# Editing a nanobody against an SDR family oxidoreductase

Our target is an SDR family oxidoreductase: MTGSTGRVAIITGSESGIGRAIAVALAEQGCDVGITWYRDEAAGQATAEEVRSLGRRAEVRHLDLTRLPQAADVVDELAESLGGVDVLVNDAGTGHVTPLLDLDLATWRTVLATDLDGAFLCLQRAARRMVAAGRGGRIVNITSVHEHQPRVGAAAYCAAKGGLGLLTRVAAIELAEHGITVNAVAPGEIATPMTGQEDEDPTGPGHERPGVPLRRPGDAREVAAVVAFLASAAAGYVTGASWAVDGGMLQMGPMAGSHLDSDDWRRP

Our starting nanobody, numbered sequentially along the chain: QVQLQESGGGLVQAGGSLRLSCAASGSLSSFRAVGWYRQAPGKQREFVAISVKSRSSYAGSVKGRFTISRDNAKNTVYLQMNSLEPEDTAVYYCNVNSDDKTYWGQGTQVTVSA

Computed backbone of the complex, before any changes:
């Protein structure tokens, strides 16, 4: 009998990395998945085919969040193709590192458009559809530890992610009456599989991480597991939260221990 | 670094067939996806076919006429192209995808004459 009524999840920025891992994790939970790509269509098609290999439907669209507001139409297009939207994950984004005094307005605007304005518009489009459908929903915004803590050279990124964190909290309050939860997941350092370096030991020489208590980068699937929980029915009482997936990074600072110029801080 | 080399292109009359090959320098089983794209003169590169594990998907314009396959023992990806039309004229590129990176070949020309 046709008419599979599995949930529909849309993940922006899902051609690779964290977004890809989230797409796969939600497909494993039985979601049909909307996938977007920005720079690498072949990667987006690969993510879609991975979802299909799990027995779910996948649809692929190009998304350029600097072309707003029209770029947010992608949410409506994917929802129409897949028969709705029950989960939205905002993961599309970009970073930029330059000293504050050298940061030009065009770059500032590009980061804010992609990481904040685009996420807002995609959230709004998905939420309107969730409200109209009357079945509740789940919205998860992928922020960063830099939602909460600064990074030298990342002024626009930190502004965008901080704004997205507070937008998450506003949306959580406003959408609760509709059975929609809205949460942030704030990744720390996550390993990006780099060609020619996937086999290196992340804890070996040259990979020291004194600012990460677990002494390693996270895996994209570790972030995806938290997102999948927040997207599940079991998480229905969690809203307005920002959950760090960061190996303890947000807890570090001068008062975390002594001897901050080496790993000696780990010992009294 | 993965190297890909396509072969098997050429000139064929409409209705004919060609089989493209793409030899990979690394193990095909280590990639999440293998695929084919094409680019006609003056147009953007467009999706043709993709294979993940035992599944394959195709662009609508080639579905039923083209078949992607692979031979992991030979580290080679194939594209069997049947019932060729003049609109299939393009440079065909194979690709493989390893997590966050897609590797491309240099392309092989396919020309379909009326």
């Amino acid at each position: 009998m046709t008419g599979s009524t599995g949930r529909v999840a849309i993940i922006t920025g899902s051609e690779s990395g964290i977004g890809r891992a989230i797409a796969v994790a939600l497909a494993e939970q039985g979601c049909d998945v909307g996938i977007t790509w920005y720079r690498d269509e072949a990667a987006g098609q690969a993510t879609a085919e991975e979802v299909r290999s799990l027995g779910r439907r996948a649809e692929v669209r190009h998304l350029d969040l600097t072309r707003l507001p029209q770029a947010a139409d992608v949410v409506d297009e994917l929802a129409e193709s897949l028969g709705g939207v029950d989960v939205l994950v905002n993961d599309a984004g970009t970073g930029h590192v330059t000293p504050l005094l050298d940061l030009d307005l065009a770059t500032w605007r590009t980061v804010l458009a992609t990481d904040l304005d685009g996420a807002f518009l995609c959230l709004q489009r998905a939420a309107r559809r969730m409200v109209a459908a009357g079945r509740g929903g789940r919205i998860v915004n992928i922020t960063s530890v830099h939602e909460h803590q600064p990074r030298v050279g990342a002024a626009a990124y930190c502004a965008a992610k901080g704004g997205l964190g507070l937008l998450t909290r506003v949306a959580a309050i406003e959408l609760a009456e509709h059975g929609i939860t809205v949460n942030a997941v704030a990744p720390g350092e996550i390993a990006t599989p780099m060609t020619g370096q996937e086999d290196e030991d992340p804890t070996g020489p040259g990979h020291e991480r004194p600012g990460v208590p677990l002494r390693r980068p996270g895996d994209a699937r570790e972030v995806a597991a938290v997102v999948a929980f927040l997207a599940s029915a079991a998480a229905g009482y969690v809203t307005g939260a920002s959950w760090a997936v960061d190996g303890g990074m947000l807890q570090m600072g001068p008062m975390a221990g002594s001897h901050l110029d080496s790993d000696d801080w780990r010992r009294p | 670094q993965v190297q890909l080399q396509e072969s098997g292109g050429g000139l064929v009359q409409a209705g004919g067939s060609l089989r493209l090959s793409c030899a990979a320098s690394g193990s095909l089983s280590s990639f999440r996806a293998v695929g084919w794209y094409r680019q006609a003169p003056g147009k953007q590169r467009e999706f043709v076919a993709i294979s993940v594990k035992s599944r394959s998907s195709y662009a609508g314009s080639v579905k039923g006429r083209f078949t992607i396959s692979r031979d992991n023992a030979k580290n080679t990806v194939y594209l069997q192209m049947n019932s060729l039309e003049p609109e299939d004229t393009a440079v065909y590129y194979c690709n493989v995808n390893s997590d966050d990176k897609t590797y491309w070949g240099q392309g092989t020309q396919v020309t379909v004459s009326a």

Every structure and binding effect here is computed, and none has been measured.

## CDR1 and CDR2 along the target's helix

We begin with lysine in place of the binder's Ile50, and on this prediction binding would be far weaker than for the starting design, our reference. Ile50, in CDR2, rests against Gln45, Ala46 and Glu49 on a target helix. With lysine, no reliable bound arrangement emerges. You might expect a positive charge to suit Glu49, but this spot probably needs a firm, nonpolar shape that a flexible, charged side chain cannot supply. We keep isoleucine.

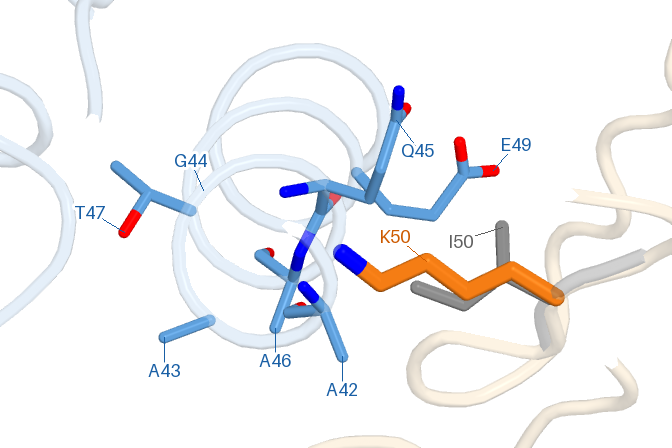
Lysine in place of Ile50, laid onto the earlier pose near target Gln45, Ala46 and Glu49, with the old side chain gray, the new one orange and the target's residues blue. Each close-up shows one of several predicted models, with close polar atoms joined by dashes; some don't hold up in repeat predictions, and the text doesn't count them.

Next we evaluate phenylalanine in place of the binder's Arg32, and this variant is predicted to bind far more weakly than the reference. Look at what this CDR1 arginine does. It hydrogen bonds to the target's backbone at Glu15 and Ala43, hydrogen bonds to Thr47, and forms a salt bridge with Glu50, all while lying near the like charge of the target's Arg20. Phenylalanine can make none of those bonds, which probably explains why the variant cannot be placed with confidence. Arginine stays.

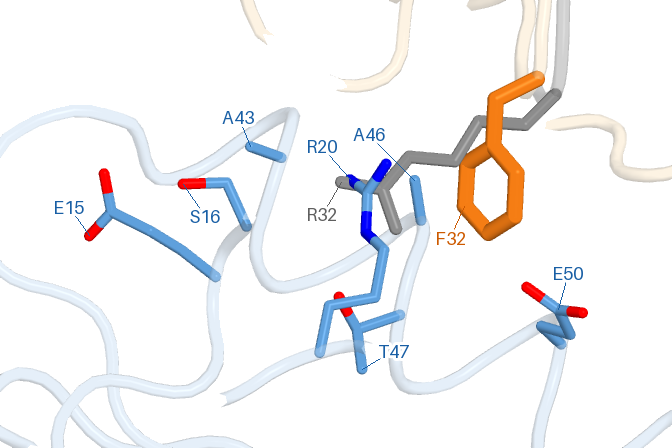
Phenylalanine in place of Arg32, with target Glu15, Arg20, Ala43, Thr47 and Glu50.

For the variant with leucine in place of the binder's Val52, the computed affinity declines. Valine, in CDR2, leans on the target's Glu49 and Glu50, and leucine leans on the same residues, so the contacts don't explain the loss. Perhaps the shorter, beta-branched side chain simply fits better. We stay with valine.

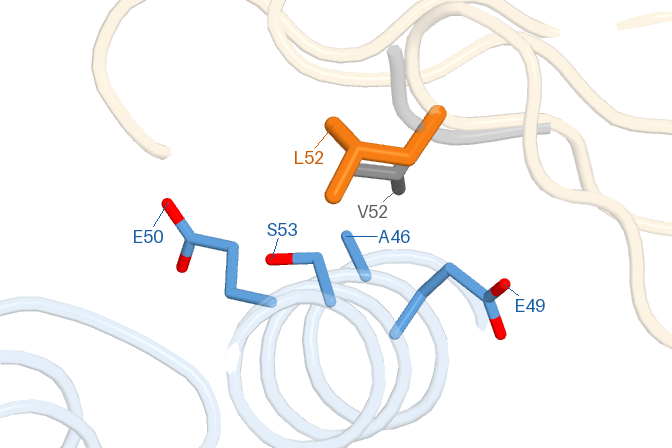
Leucine in place of Val52, with target Ala46, Glu49, Glu50 and Ser53.

Against this target, leucine in place of the binder's Ala33 makes for a worse predicted binder. This CDR1 alanine meets the target's Ala46, and leucine reaches Ala42 as well. But watch the neighbours. While some find new contacts, the binder's Ile50 loses Glu49, Val52 loses Glu50, and Trp104 loses Ala42. My reading is that the extra bulk shifts a closely fitted surface, so we retain alanine.

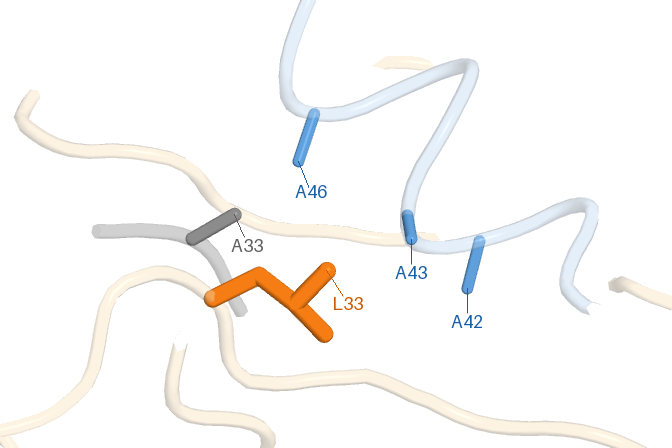
Leucine in place of Ala33, with target Ala42, Ala43 and Ala46.

## CDR1 and CDR3 between helix and loops

Now we put arginine in place of the binder's Ser30, and the prediction is that it binds the target better. The serine, in CDR1, has no lasting contact with the target. Arginine is long enough to form salt bridges with Glu198 and Asp199 on a target loop. The gain plausibly comes from meeting an acidic patch with a positive charge, without giving up an existing contact. This design becomes the reference.

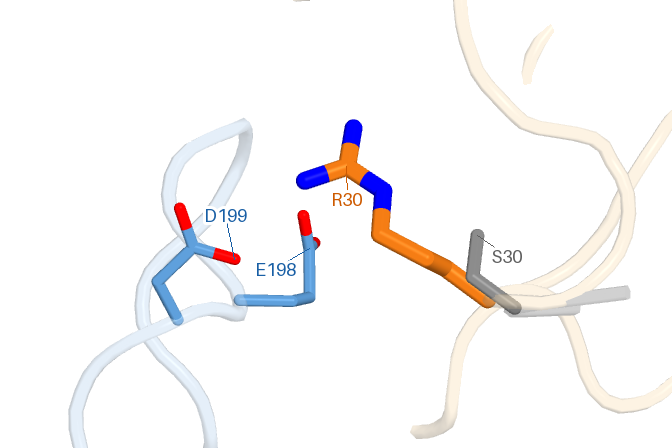
Arginine in place of Ser30, with target Glu198 and Asp199.

On the next prediction, valine in place of the binder's Asn97 would make binding stronger. Asparagine, in CDR3, lies against the target's Ala43, whereas valine covers Ala42, Ala43 and Ala46. These alanines present methyl groups, which likely suit a compact hydrocarbon better than a polar amide. There is a cost: the binder's Arg32 no longer touches Ala46, and Asp99 loses its packing against Arg20 and a hydrogen bond to the backbone of Gly17. We carry Val97 forward in the reference, alongside Arg30.

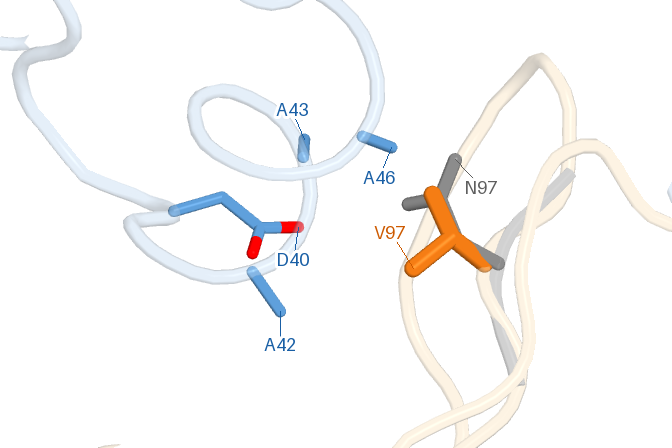
Valine in place of Asn97, with target Ala42, Ala43 and Ala46.

We then evaluate glycine in place of the binder's Ser98, and this design is expected to bind about as strongly as the reference. The CDR3 serine only grazes the target's Thr195 and Glu198, and glycine just brushes Thr195. Apparently there is little here to lose. The reference keeps its serine.

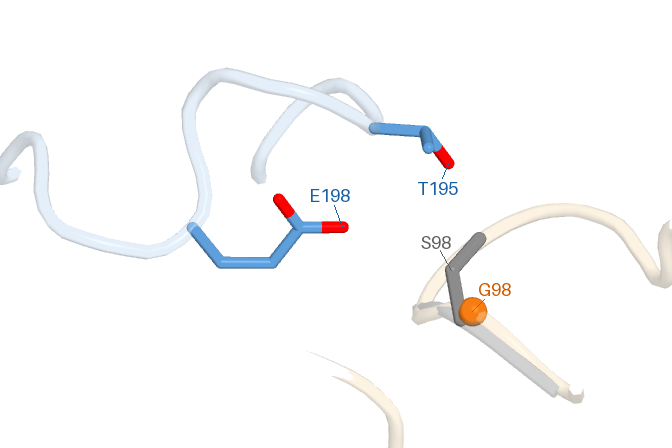
Glycine in place of Ser98, with target Thr195 and Glu198.

With aspartate in place of the binder's Thr102, the predicted affinity falls steeply. This CDR3 threonine hydrogen bonds to the target's Asp40 and nestles against Ala42. The aspartate variant has no dependable bound pose, so we must reason from the threonine. We are probably trading a hydrogen bond donor for a negative charge that Asp40 repels. Threonine remains.

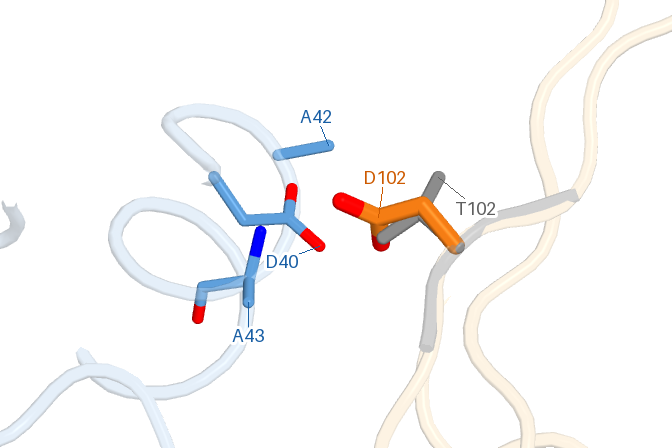
Aspartate in place of Thr102, laid onto the earlier pose near target Asp40, Ala42 and Ala43.

## CDR2 at the helix and CDR3 at the loop around Thr195

Threonine in place of the binder's Ser56 makes for an essentially unchanged binder in the prediction. The serine, in CDR2, makes only glancing contact with the target's Glu49, and threonine has no consistent contact at all. The added methyl group seems to find nothing to rest on, and we leave serine there.

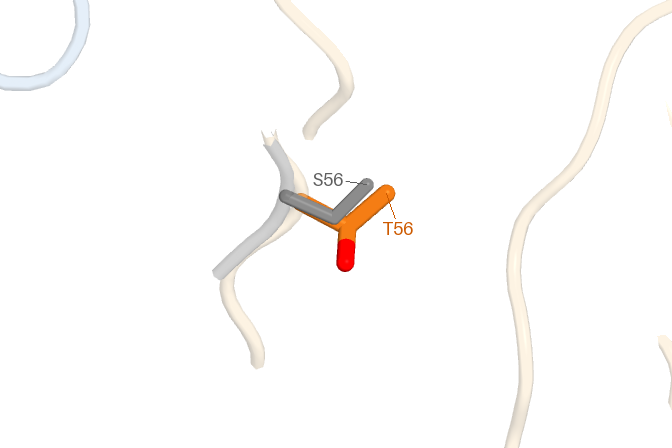
Threonine in place of Ser56, with no target residue close enough to be drawn.

Put phenylalanine in place of the binder's Tyr103, and it is modelled to bind the target much as before. This CDR3 tyrosine both hydrogen bonds to the target's Thr195 and lies against it. Phenylalanine, lacking the hydroxyl, keeps only the packing. So that hydrogen bond appears to be worth little, perhaps because water serves as an equally good partner. The reference still carries tyrosine.

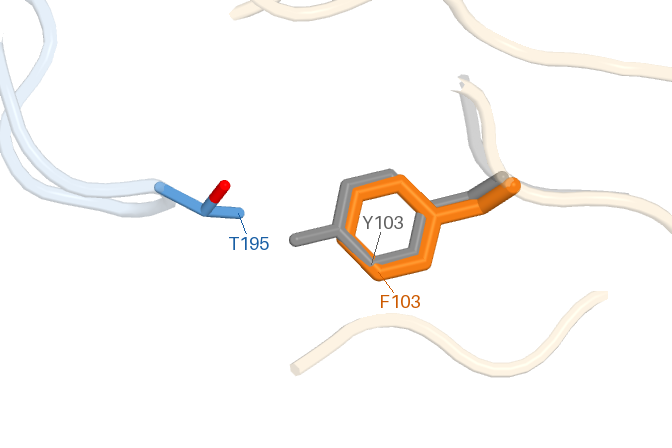
Phenylalanine in place of Tyr103, with target Thr195.

On this round's prediction, alanine in place of the binder's Ile50 would make binding far weaker. In the current reference, isoleucine sits on the target's Gln45 and Ala46, while alanine is too short to hold a steady contact. Now set that beside lysine. One replacement is nonpolar but small, the other long but charged, and both fare badly. The position seems to need bulk and nonpolar character together, so isoleucine stays.

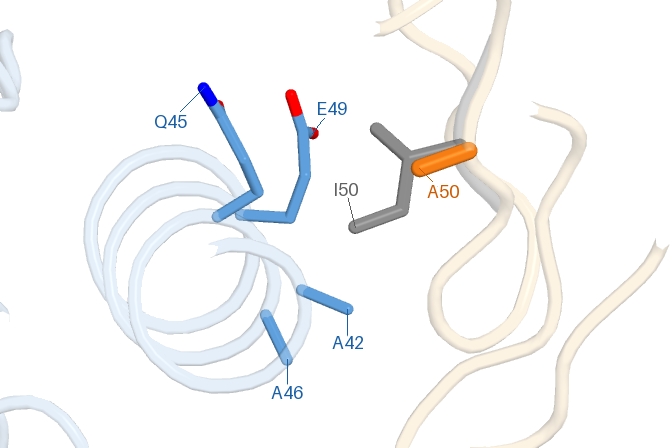
Alanine in place of Ile50, with target Gln45, Ala46 and Glu49.

We evaluate threonine in place of the binder's Ser57, and the computed binding is about as strong as the reference's. Both side chains offer a hydroxyl from CDR2, and both hydrogen bond to the target's Glu49. The backbone of the binder's Ser56 also picks up a hydrogen bond to Glu49, without evident benefit. Either small alcohol appears to serve, and we continue with serine.

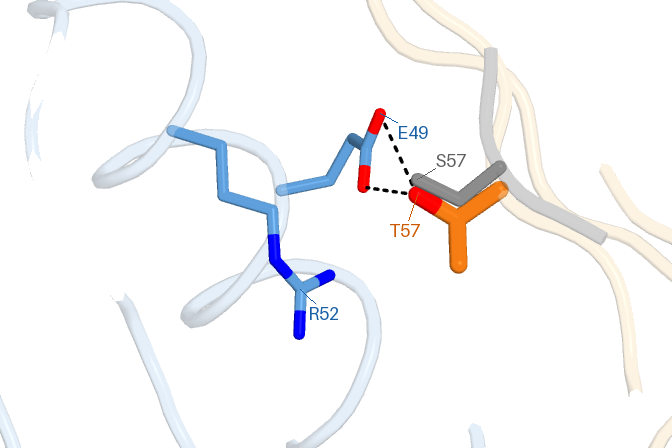
Threonine in place of Ser57, with target Glu49 and Arg52.

For the variant with glycine in place of the binder's Tyr103, the predicted affinity holds roughly steady. This time the whole ring is gone, along with its hold on the target's Thr195. Meanwhile CDR1 adjusts: Arg30 gains hydrogen bonds to the target's backbone at Gly196 and Glu198, and Phe31 settles against Gly196, although Arg32 loses its bond to the backbone of Ala43. Either the tyrosine contributes little or the new contacts compensate for it. With nothing gained overall, we keep it.

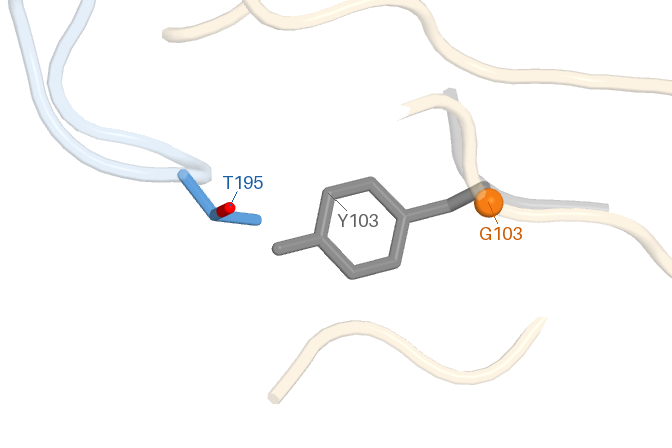
Glycine in place of Tyr103, with target Thr195.

Tyrosine in place of the binder's Asp100 makes for a binder of about the same predicted strength. In the reference, this CDR3 aspartate touches the target's Met194 and Thr195 and hydrogen bonds to both the backbone and the side chain of Thr195. Tyrosine instead lies against Thr192 and Pro193, and the binder's Tyr103 stops packing against Thr195. It looks like an even trade of polar bonds for ring packing along the same loop. Aspartate is retained.

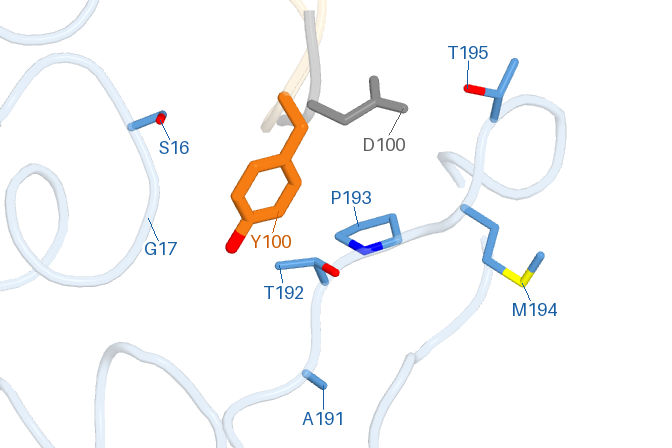
Tyrosine in place of Asp100, with target Thr192, Pro193, Met194 and Thr195.

Now take serine in place of the binder's Arg55, which is predicted to make it bind the target better. The CDR2 arginine forms a salt bridge with the target's Glu49 and lies against Arg52 and Ser53. Serine hydrogen bonds to Glu49 and touches both it and Ser53. Its neighbours join in: the backbone of the binder's Ser56 bonds to Glu49, and Ser57 bonds to Arg52.

Why might giving up a salt bridge help? Plausibly, we remove a bulky positive group from beside the target's own arginine and let the loop settle against the helix. The Ser56 bond alone is unlikely to be the answer, since it also appears with Thr57 to no advantage. Ser55 joins the reference.

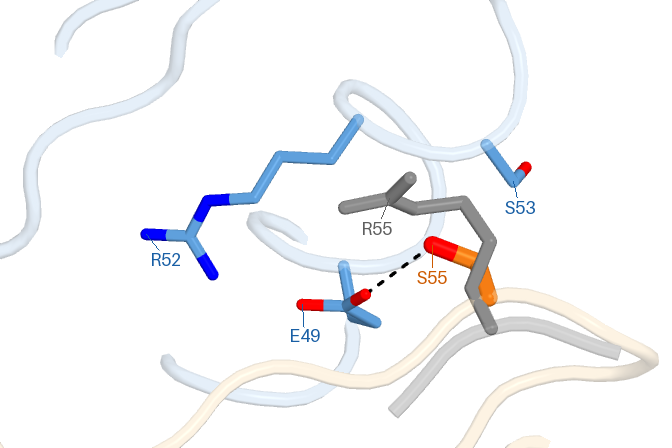
Serine in place of Arg55, with target Glu49, Arg52 and Ser53.

## The interface as a whole

Our best design has arginine in place of Ser30, valine in place of Asn97 and serine in place of Arg55. It is predicted to bind far better than the starting nanobody, with a confidently modelled interface.

Here is its sequence: QVQLQESGGGLVQAGGSLRLSCAASGSLSRFRAVGWYRQAPGKQREFVAISVKSSSSYAGSVKGRFTISRDNAKNTVYLQMNSLEPEDTAVYYCNVVSDDKTYWGQGTQVTVSA

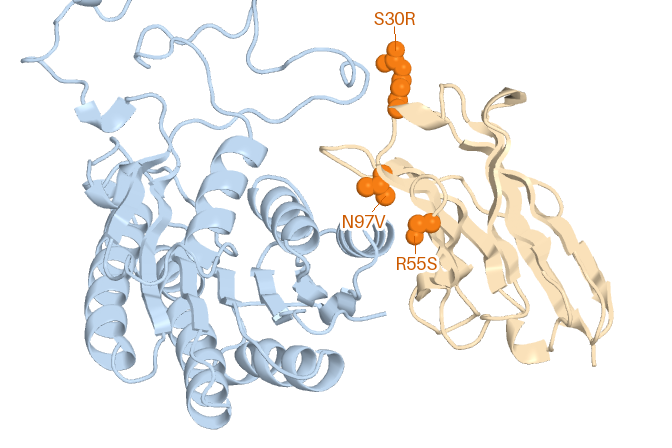
The whole final complex, with the target pale blue, the binder pale orange and the side chains that differ from the start as orange spheres.

So what does this target want? On its helix, around Ala42, Ala43, Gln45 and Ala46, the predictions favor a closely sized nonpolar surface: isoleucine at binder position 50, valine at 97 and a small alanine at 33, with valine at 52 further along. The framework's Tyr37, Phe47 and Trp104 also rest on this helix, though we have not varied them.

Around that surface, the predictions favor well-matched polar partners. The binder needs Arg32 for its network with the target's Glu15, Ala43, Thr47 and Glu50, and a neutral donor such as Thr102 for Asp40. Arg30 suits the acidic loop, keeping its salt bridge to Glu198 in the final model. Small hydroxyl side chains at binder positions 55 and 57 suit the place where the target's Glu49 and Arg52 lie together. Positions 56, 98, 100 and 103 tolerate the edits we tried, but gain nothing from them.

What the predictions tell us to avoid is shrinking or charging Ile50, replacing Arg32 with a nonpolar ring, crowding positions 33 and 52 with leucine, and pointing a negative charge at the target's Asp40.